# Minibinder substitutions against a halobacterial IclR helix-turn-helix protein

A tryptophan near the target's N terminus stands out at this site, with a methionine a helical turn away and glutamates nearby. The target is an IclR helix-turn-helix domain-containing protein from Halobacteria.

Target sequence: MTDINERMVDEWVESTTARERIKEILEETTTYSKVSAIADRARVSEPTTRKYLNELVEEGIGTTEQDGRTTLYKRNQGRLVDRRIEELRTTCSHQELVEAVQEMKESIAEFRETYGVESPEDLVIELEPGDEGWSDIGQWQSTRRNLAIAKAAIQVDEAHRLAEAEV

Starting 72-residue minibinder: MKSRKLKVMLKYLKEAIESSKSAEELYEYVEQIMKFYPDEQLEEAVKYLRKRKVSLEEAKEIISKIVRELEQ

Backbone model:
């Protein structure tokens, strides 16, 4: 039971390449971080980490900021959201998106009615052990995120339609 | 797409659920696992369960539900 974290890290390292580990750590990096911090977390040397981080920035997966002469890295949040919107637009028709939005709004309304709260964060405060609501927290949060993405996808479709009609 | 880190974390969470002999032992395992892969939902659940002093079986049930959500 001791050193569970070390065993988990070892298993992860043994089943991945250095590039895969750098990419996974970068995608978890929500605040601008030094190469040394990312290298330590990924169990990769700093020179190799810098190489892969710069490649991932070129690919749009990461983004940089300068702190003096030091380059800091984090995930490209806007790119991740944009990719999710585009994926939805390519797998669903406009009508399917509209129907999905309606279904997700209804699902959220059902959560609110069932639990008498406005948000999943409020639900966490009120839950008792063994309540079915614990699994609903994750579903509510996921639905809320997906709803936002689907709404954005619909607006992107409309913007394209309006821009094309003006020609 | 599930990351390899998440897969490793889920494996160890399932082992902790099966092997723990007390609720506190389970929470200590989950906290150690979260050092490798932090998760806000797990963190909040452990805080809540520890405060309410639930039985081991109730703690296992709740943590298991979260594991199933993470697998989706």
């Amino acid at each position: 039971m001791t050193d569970i974290n070390e065993r988990m890290v070892d298993e992860w390292v043994e089943s991945t390449t250095a590039r895969e580990r750098i990419k996974e750590i970068l995608e978890e990096t929500t605040t601008y971080s030094k190469v040394s911090a990312i290298a330590d977390r990924a169990r990769v040397s700093e020179p190799t980490t810098r190489k892969y981080l710069n490649e991932l920035v070129e690919e749009g997966i990461g983004t940089t900021e300068q702190d003096g002469r030091t380059t800091l890295y984090k995930r490209n949040q806007g790119r991740l959201v944009d990719r999710r919107i585009e994926e939805l637009r390519t797998t669903c028709s406009h009508q399917e998106l509209v129907e999905a939005v309606q279904e997700m709004k209804e699902s959220i309304a059902e959560f609110r009615e069932t639990y008498g709260v406005e948000s999943p964060e409020d639900l966490v405060i009120e839950l008792e052990p063994g309540d079915e609501g614990w699994s609903d927290i994750g579903q509510w949060q996921s639905t809320r995120r997906n709803l936002a993405i689907a709404k954005a996808a619909i607006q992107v479709d409309e913007a394209h339609r309006l821009a094309e009609a003006e020609v | 797409m599930k990351s390899r880190k998440l897969k490793v974390m889920l494996k160890y969470l399932k082992e902790a659920i099966e092997s723990s002999k007390s609720a506190e032992e389970l929470y200590e395992y989950v906290e150690q696992i979260m050092k490798f892969y932090p998760d806000e939902q797990l963190e909040e659940a452990v805080k809540y369960l520890r405060k309410r002093k639930v039985s081991l079986e109730e703690a296992k049930e709740i943590i298991s539900k979260i594991v199933r959500e993470l697998e989706q």

Binder helices 1 and 2 initially cover target Met8 and Trp12, while helices 3 and 4 lie near target Pro129 and Trp134. Every structure and every effect on binding described here is computed, and none is measured. Each mutant is made from, and compared with, the best design so far, called the incumbent. Residues belong to the binder unless marked as the target's.

1. Pro38Asn/Tyr48Gln is predicted to be neutral, leaving the start as incumbent. In helix 3, glutamine keeps tyrosine's contact with target Trp134 but gives up target Pro129 and a hydrogen bond to the backbone of target Leu127, so these seem dispensable. Loop position 38 makes no lasting contact either way.

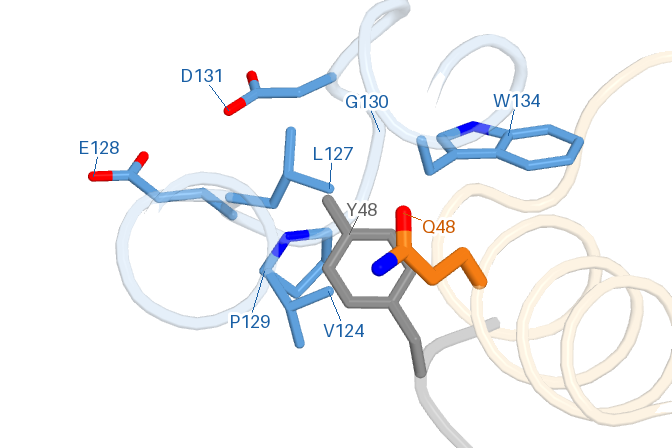
Tyr48Gln near target Leu127, Pro129 and Trp134, with the old side chain gray, the new one orange and target residues blue. Here and below, any dashes link polar atoms that lie close in one sampled model; only those that persist from model to model count as bonds in the text.

2. Glu25Asp/Lys35Tyr is predicted to be harmful. These helix 2 positions originally just graze target Met1 and Asn5. The shorter Asp25 loses touch, Tyr35 brushes target Arg41, and binder Met9 leaves target Met8. Such marginal changes do not readily explain the result.

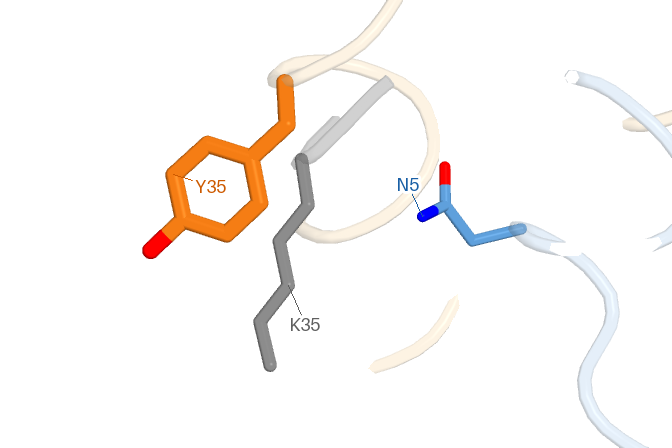
Lys35Tyr beside target Asn5.

3. The helix 1 mutant Val8Ile/Ser19Phe is predicted to be tolerated, without displacing the incumbent. The larger Ile8 keeps target Met8 and Trp12 and reaches target Glu11, while position 19 stays off the interface. Ser3 and Lys5 lose contacts with target Glu24, perhaps offsetting the gain.

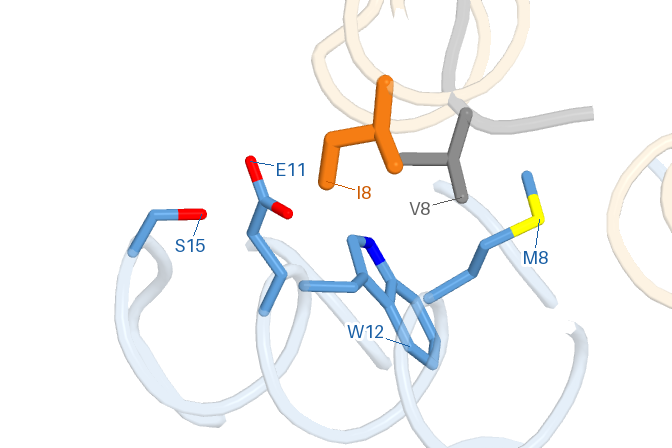
Val8Ile among target Met8, Glu11 and Trp12.

4. Lys11Glu/Glu58Leu is predicted to be severely damaging, and the complex cannot be modelled reliably. Lys11 in helix 1 forms a salt bridge with target Glu11, whereas Glu58 only skims target Pro129. Replacing attraction with repulsion between two acids is the likelier cause.

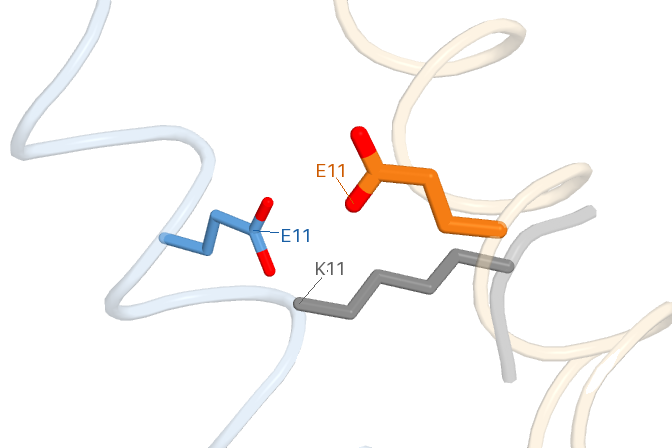
Lys11Glu opposite target Glu11.

5. Phe36Asp/Glu69Lys is predicted to be deleterious, with no dependable binding pose. Phe36 in helix 2 rests on target Met8, Val9 and Trp12, a greasy patch that should suit a carboxylate poorly. The charge reversal at position 69, beside target Gly138, may also contribute.

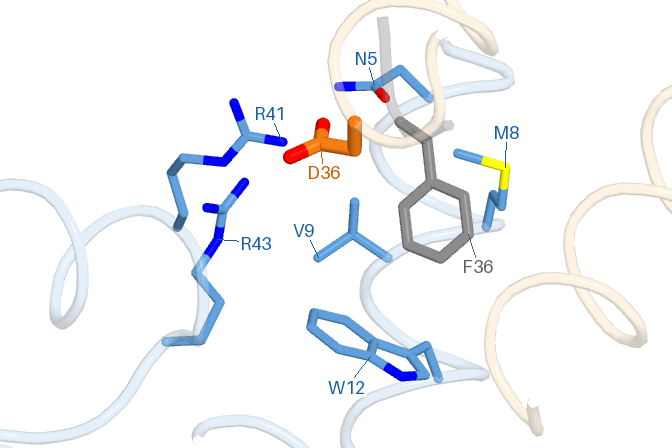
Phe36Asp with target Met8, Val9 and Trp12.

6. For Phe36Leu/Tyr37Phe, the prediction is strongly harmful. The binder's placement becomes uncertain, so new contacts cannot be read. Leucine removes the ring lying against target Trp12, and loop residue 37 loses its hydroxyl while sitting near target Glu28; either could matter.

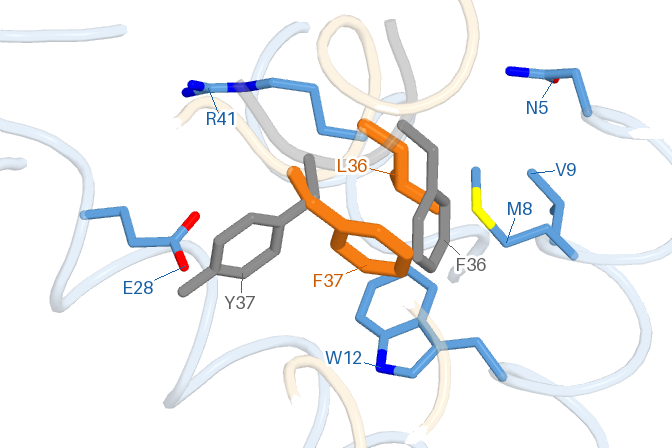
Phe36Leu/Tyr37Phe near target Met8, Trp12 and Glu28.

7. Ile33Val/Glu58Tyr is predicted to be harmless but is not kept. The smaller Val33 still reaches target Met8. In helix 4, Tyr58 turns a glancing contact into packing against target Pro129 and Trp134, with a hydrogen bond to the latter, yet the pair brings no net gain.

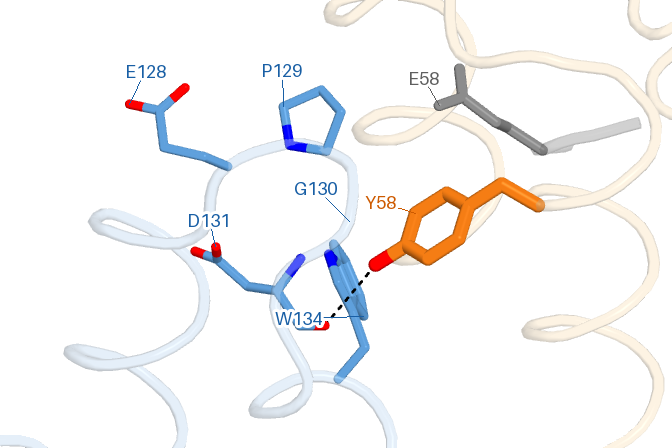
Glu58Tyr beside target Pro129 and Trp134.

8. Tyr12Ile/Tyr48Phe is predicted to be damaging and yields no trustworthy pose. Tyr12 in helix 1 lies across target Ile4, Arg7 and Met8 and hydrogen-bonds to target Glu11, a bond isoleucine's side chain cannot make. Since position 48 accepts glutamine in mutant 1, suspicion falls mainly on position 12.

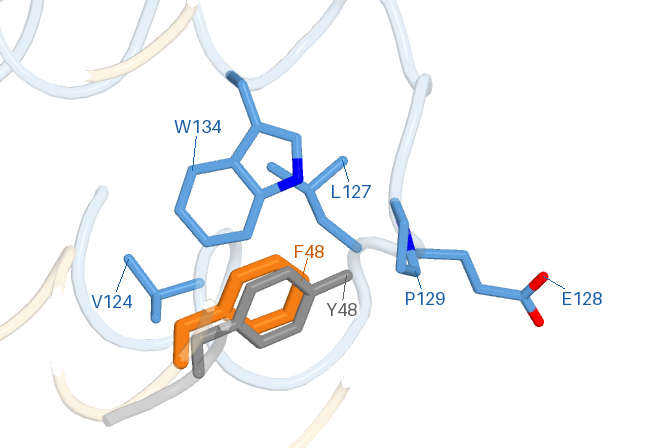
Tyr48Phe near target Leu127, Pro129 and Trp134.

9. Tyr12His/Tyr29Trp is predicted to be deleterious. Histidine retains tyrosine's partners, including the hydrogen bond to target Glu11. Trp29 keeps target Ile4 but loses target Met1, and Lys11 stops packing against target Glu11. Ring size may matter at either position, though the contacts leave this unsettled.

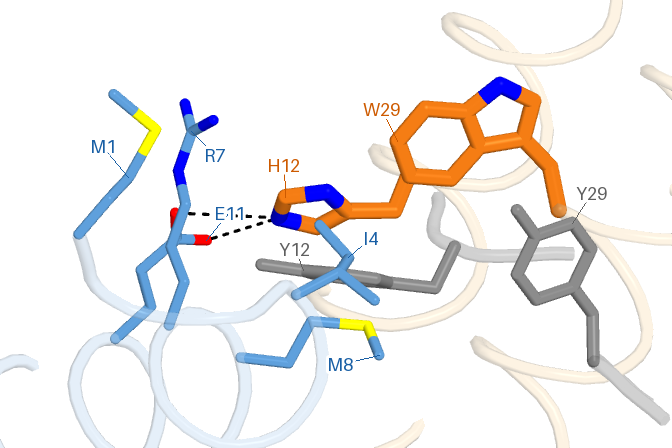
Tyr12His/Tyr29Trp with target Met1, Ile4 and Glu11.

10. Together, Lys5Leu/Phe36Val/Ile62Gln are predicted to be neutral, and the incumbent stands. Leu5 forfeits the salt bridge to target Glu28 but keeps target Trp12 and its own backbone hydrogen bond to target Glu24. Gln62 leaves target Trp134. Val36 loses target Trp12 but still covers target Met8 and Val9, suggesting that a ring is optional here and that Tyr37Phe may matter in mutant 6.

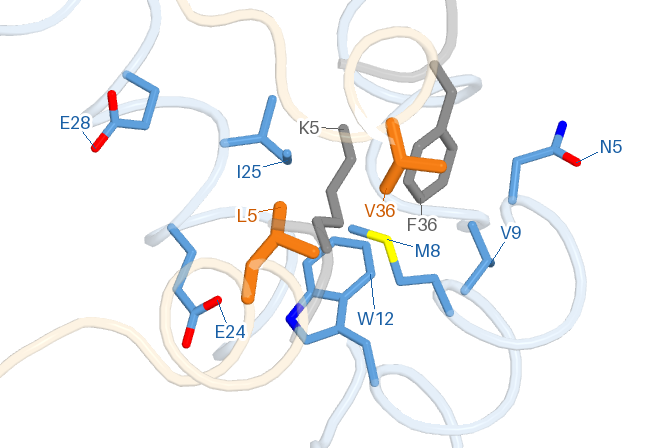
Lys5Leu/Phe36Val around target Met8, Trp12 and Glu28.

11. Lys5Leu/Tyr48Gln is predicted to be tolerated, with no change of incumbent. The salt bridge to target Glu28 and the hydrogen bond to target Leu127 both disappear. A new salt bridge between Glu15 and target Arg7 may compensate.

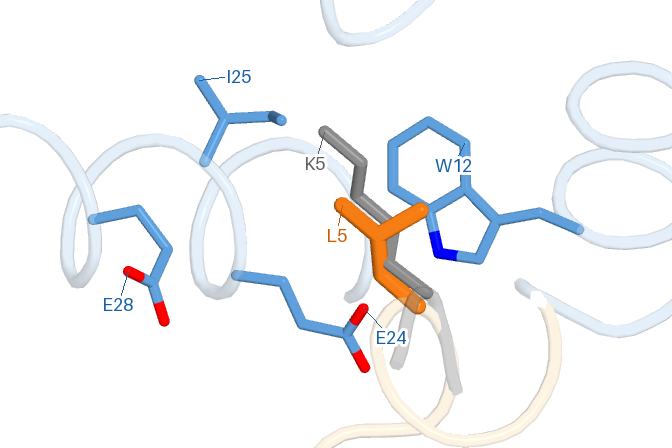
Lys5Leu beside target Trp12, Glu24 and Glu28.

12. Gln41Met/Glu44Leu is predicted to be beneficial and becomes the incumbent. The original polar residues of helix 3 hardly engage the target. Met41 now nestles among target Pro120, Glu121, Ile137 and Gln141, while Leu44 meets target Glu121 and Val124. Burying more nonpolar surface probably helps, as may removing an acid near target Glu121.

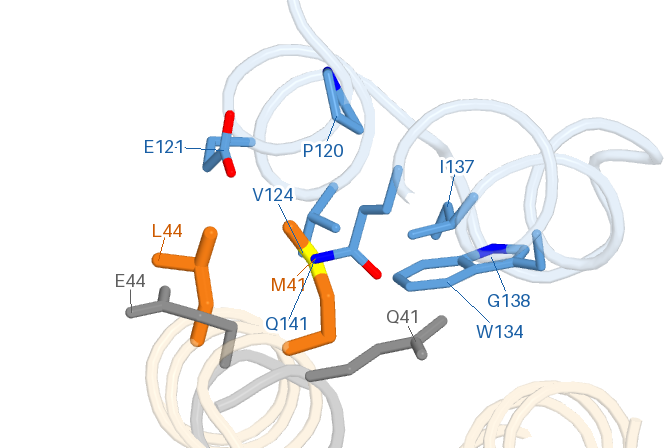
Gln41Met/Glu44Leu with target Pro120, Glu121, Val124 and Ile137.

13. Met41Gln/Ile62Val is predicted to be harmful. Val62 preserves isoleucine's contacts with target Pro129 and Trp134. Gln41 hydrogen-bonds to the backbone of target Trp134 but keeps only target Ile137 among methionine's partners, suggesting that a polar bond cannot replace the broader packing.

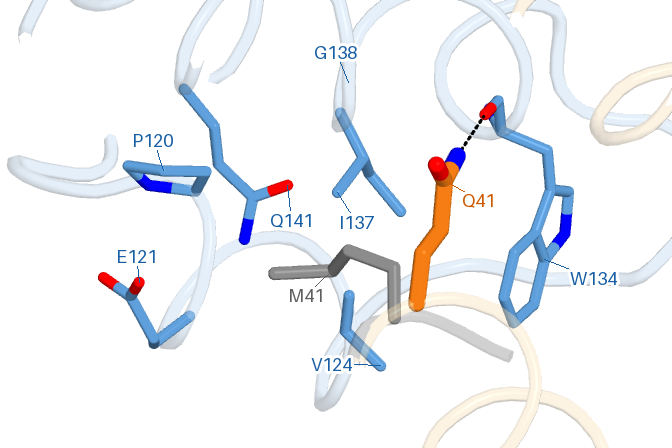
Met41Gln among target Pro120, Trp134 and Ile137.

14. The mutant Val8Leu/Tyr37Ile/Arg52Lys is predicted to be damaging. Leu8 loses target Met8, which the beta-branched valine and isoleucine both reach. Lys52 drops arginine's hydrogen bond to the backbone of target Leu127, and position 37 still only grazes target Glu28. Any of the three could be responsible.

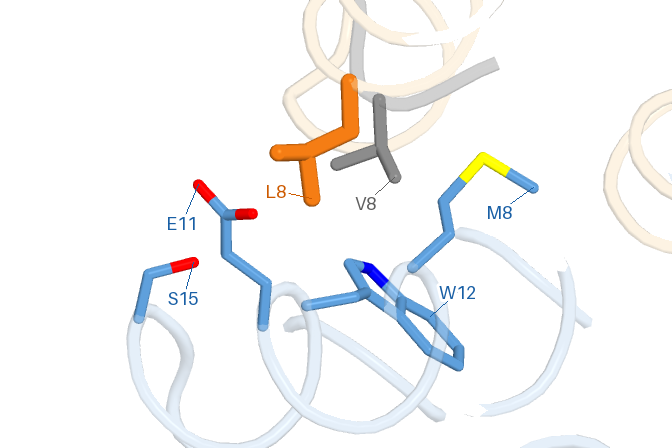
Val8Leu near target Met8, Glu11 and Trp12.

15. Ile33Phe/Ile62Val is predicted to be harmless, though it is not carried forward. The bulkier Phe33 adds target Asn5 to target Ile4 and Met8, and Val62 again holds its partners. This supports Met41Gln as the likelier problem in mutant 13.

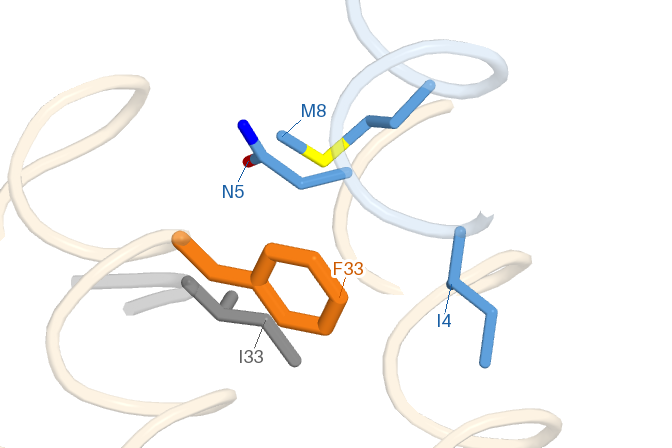
Ile33Phe with target Ile4, Asn5 and Met8.

16. A deleterious effect is predicted for Leu49Met/Ile62Ser. Both positions lose target Trp134, and Ser62 also leaves target Pro129, bonding instead to the backbone of target Gly130. Uncovering the tryptophan from two positions plausibly explains this, since mutant 10 tolerates losing the contact from position 62.

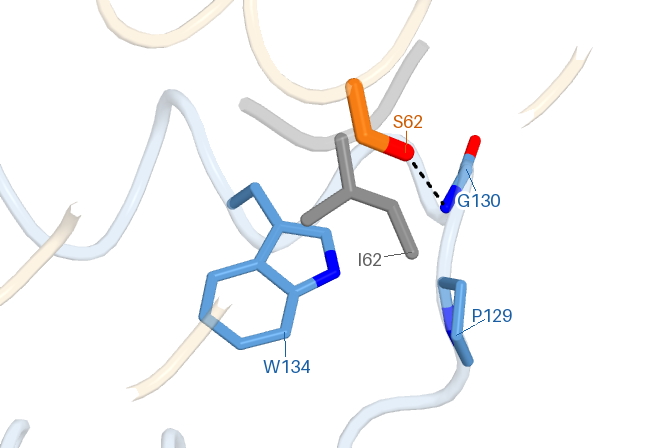
Ile62Ser beside target Pro129, Gly130 and Trp134.

17. Leu6Glu/Tyr48Gln is predicted to be advantageous and takes over as incumbent. Tyr48 by now touches only target Ile125, whereas the flexible glutamine also reaches target Val124 and Trp134. Position 6 has no steady partner before or after. Tyr48Gln appears in neutral mutants earlier, so either the altered helix 3 suits it better or Glu6 helps indirectly.

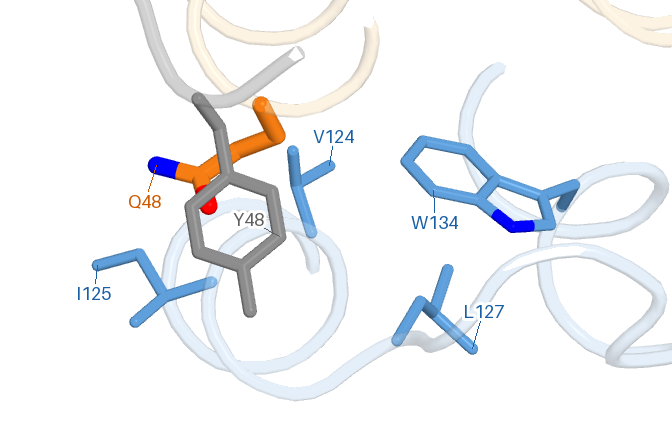
Tyr48Gln among target Val124, Ile125 and Trp134.

18. Lys5Leu/Ile33Phe/Pro38Asn is predicted to be helpful, and all three substitutions are kept. Leu5 again sheds the salt bridge to target Glu28 while staying on target Trp12, and Phe33 holds target Met8 but leaves target Ile4. Unlike proline, which cannot donate hydrogen bonds, Asn38 engages target Glu28 through bonds involving both backbones. That may drive the gain, but each substitution also occurs in a neutral mutant, so context seems important.

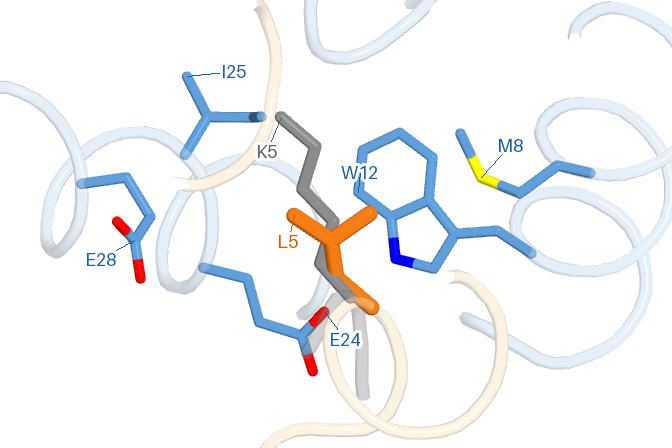
Lys5Leu with target Trp12, Glu24 and Glu28.

19. Phe36Tyr/Lys65Ile/Glu69Gln is predicted to be neutral, so the incumbent remains. Tyr36 trades target Trp12 for a hydrogen bond to target Arg43. In helix 4, Ile65 loses lysine's bond to the backbone of target Asp131, while Gln69 leaves target Gln139 and bonds to the backbone of target Trp134, Ser135 and Gly138. Asn38 also releases target Glu28, so gains and losses may cancel.

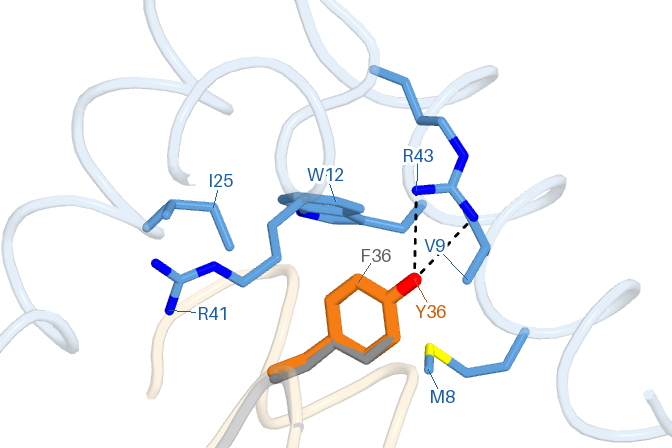
Phe36Tyr near target Met8, Trp12, Arg41 and Arg43.

The best design overall is mutant 18, which carries Lys5Leu/Leu6Glu/Ile33Phe/Pro38Asn/Gln41Met/Glu44Leu/Tyr48Gln. It is predicted to bind far better than the start, with a confidently modelled interface.

Final sequence: MKSRLEKVMLKYLKEAIESSKSAEELYEYVEQFMKFYNDEMLELAVKQLRKRKVSLEEAKEIISKIVRELEQ

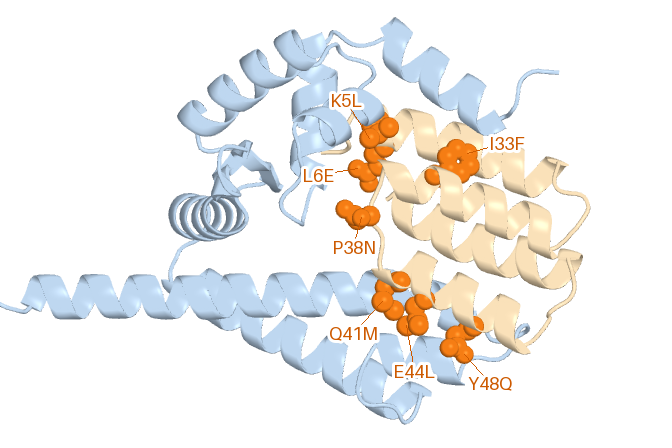
The final complex, with the target pale blue, the binder pale orange and side chains that differ from the start as orange spheres.

Around target Met8, Glu11 and Trp12, the predictions favor a beta-branched residue at binder position 8, lysine at 11, tyrosine at 12 and a hydrophobic side chain at 33. Position 36 accepts phenylalanine, tyrosine or valine, and position 5 lysine or leucine. Near target Glu28, they favor keeping Tyr37 and, in the final context, asparagine at 38.

Across target Pro120 to Gln141, they favor nonpolar Met41 and Leu44 alongside Gln48, with Arg52 bonding to the target backbone and Leu49 plus isoleucine or valine at 62 covering target Trp134. Because substitutions always come in groups, individual assignments remain inferences. On that basis, the predictions argue against acids at 11 or 36, replacing Tyr12, and exchanging the nonpolar packing at 41, or at 49 and 62 together, for a hydrogen bond.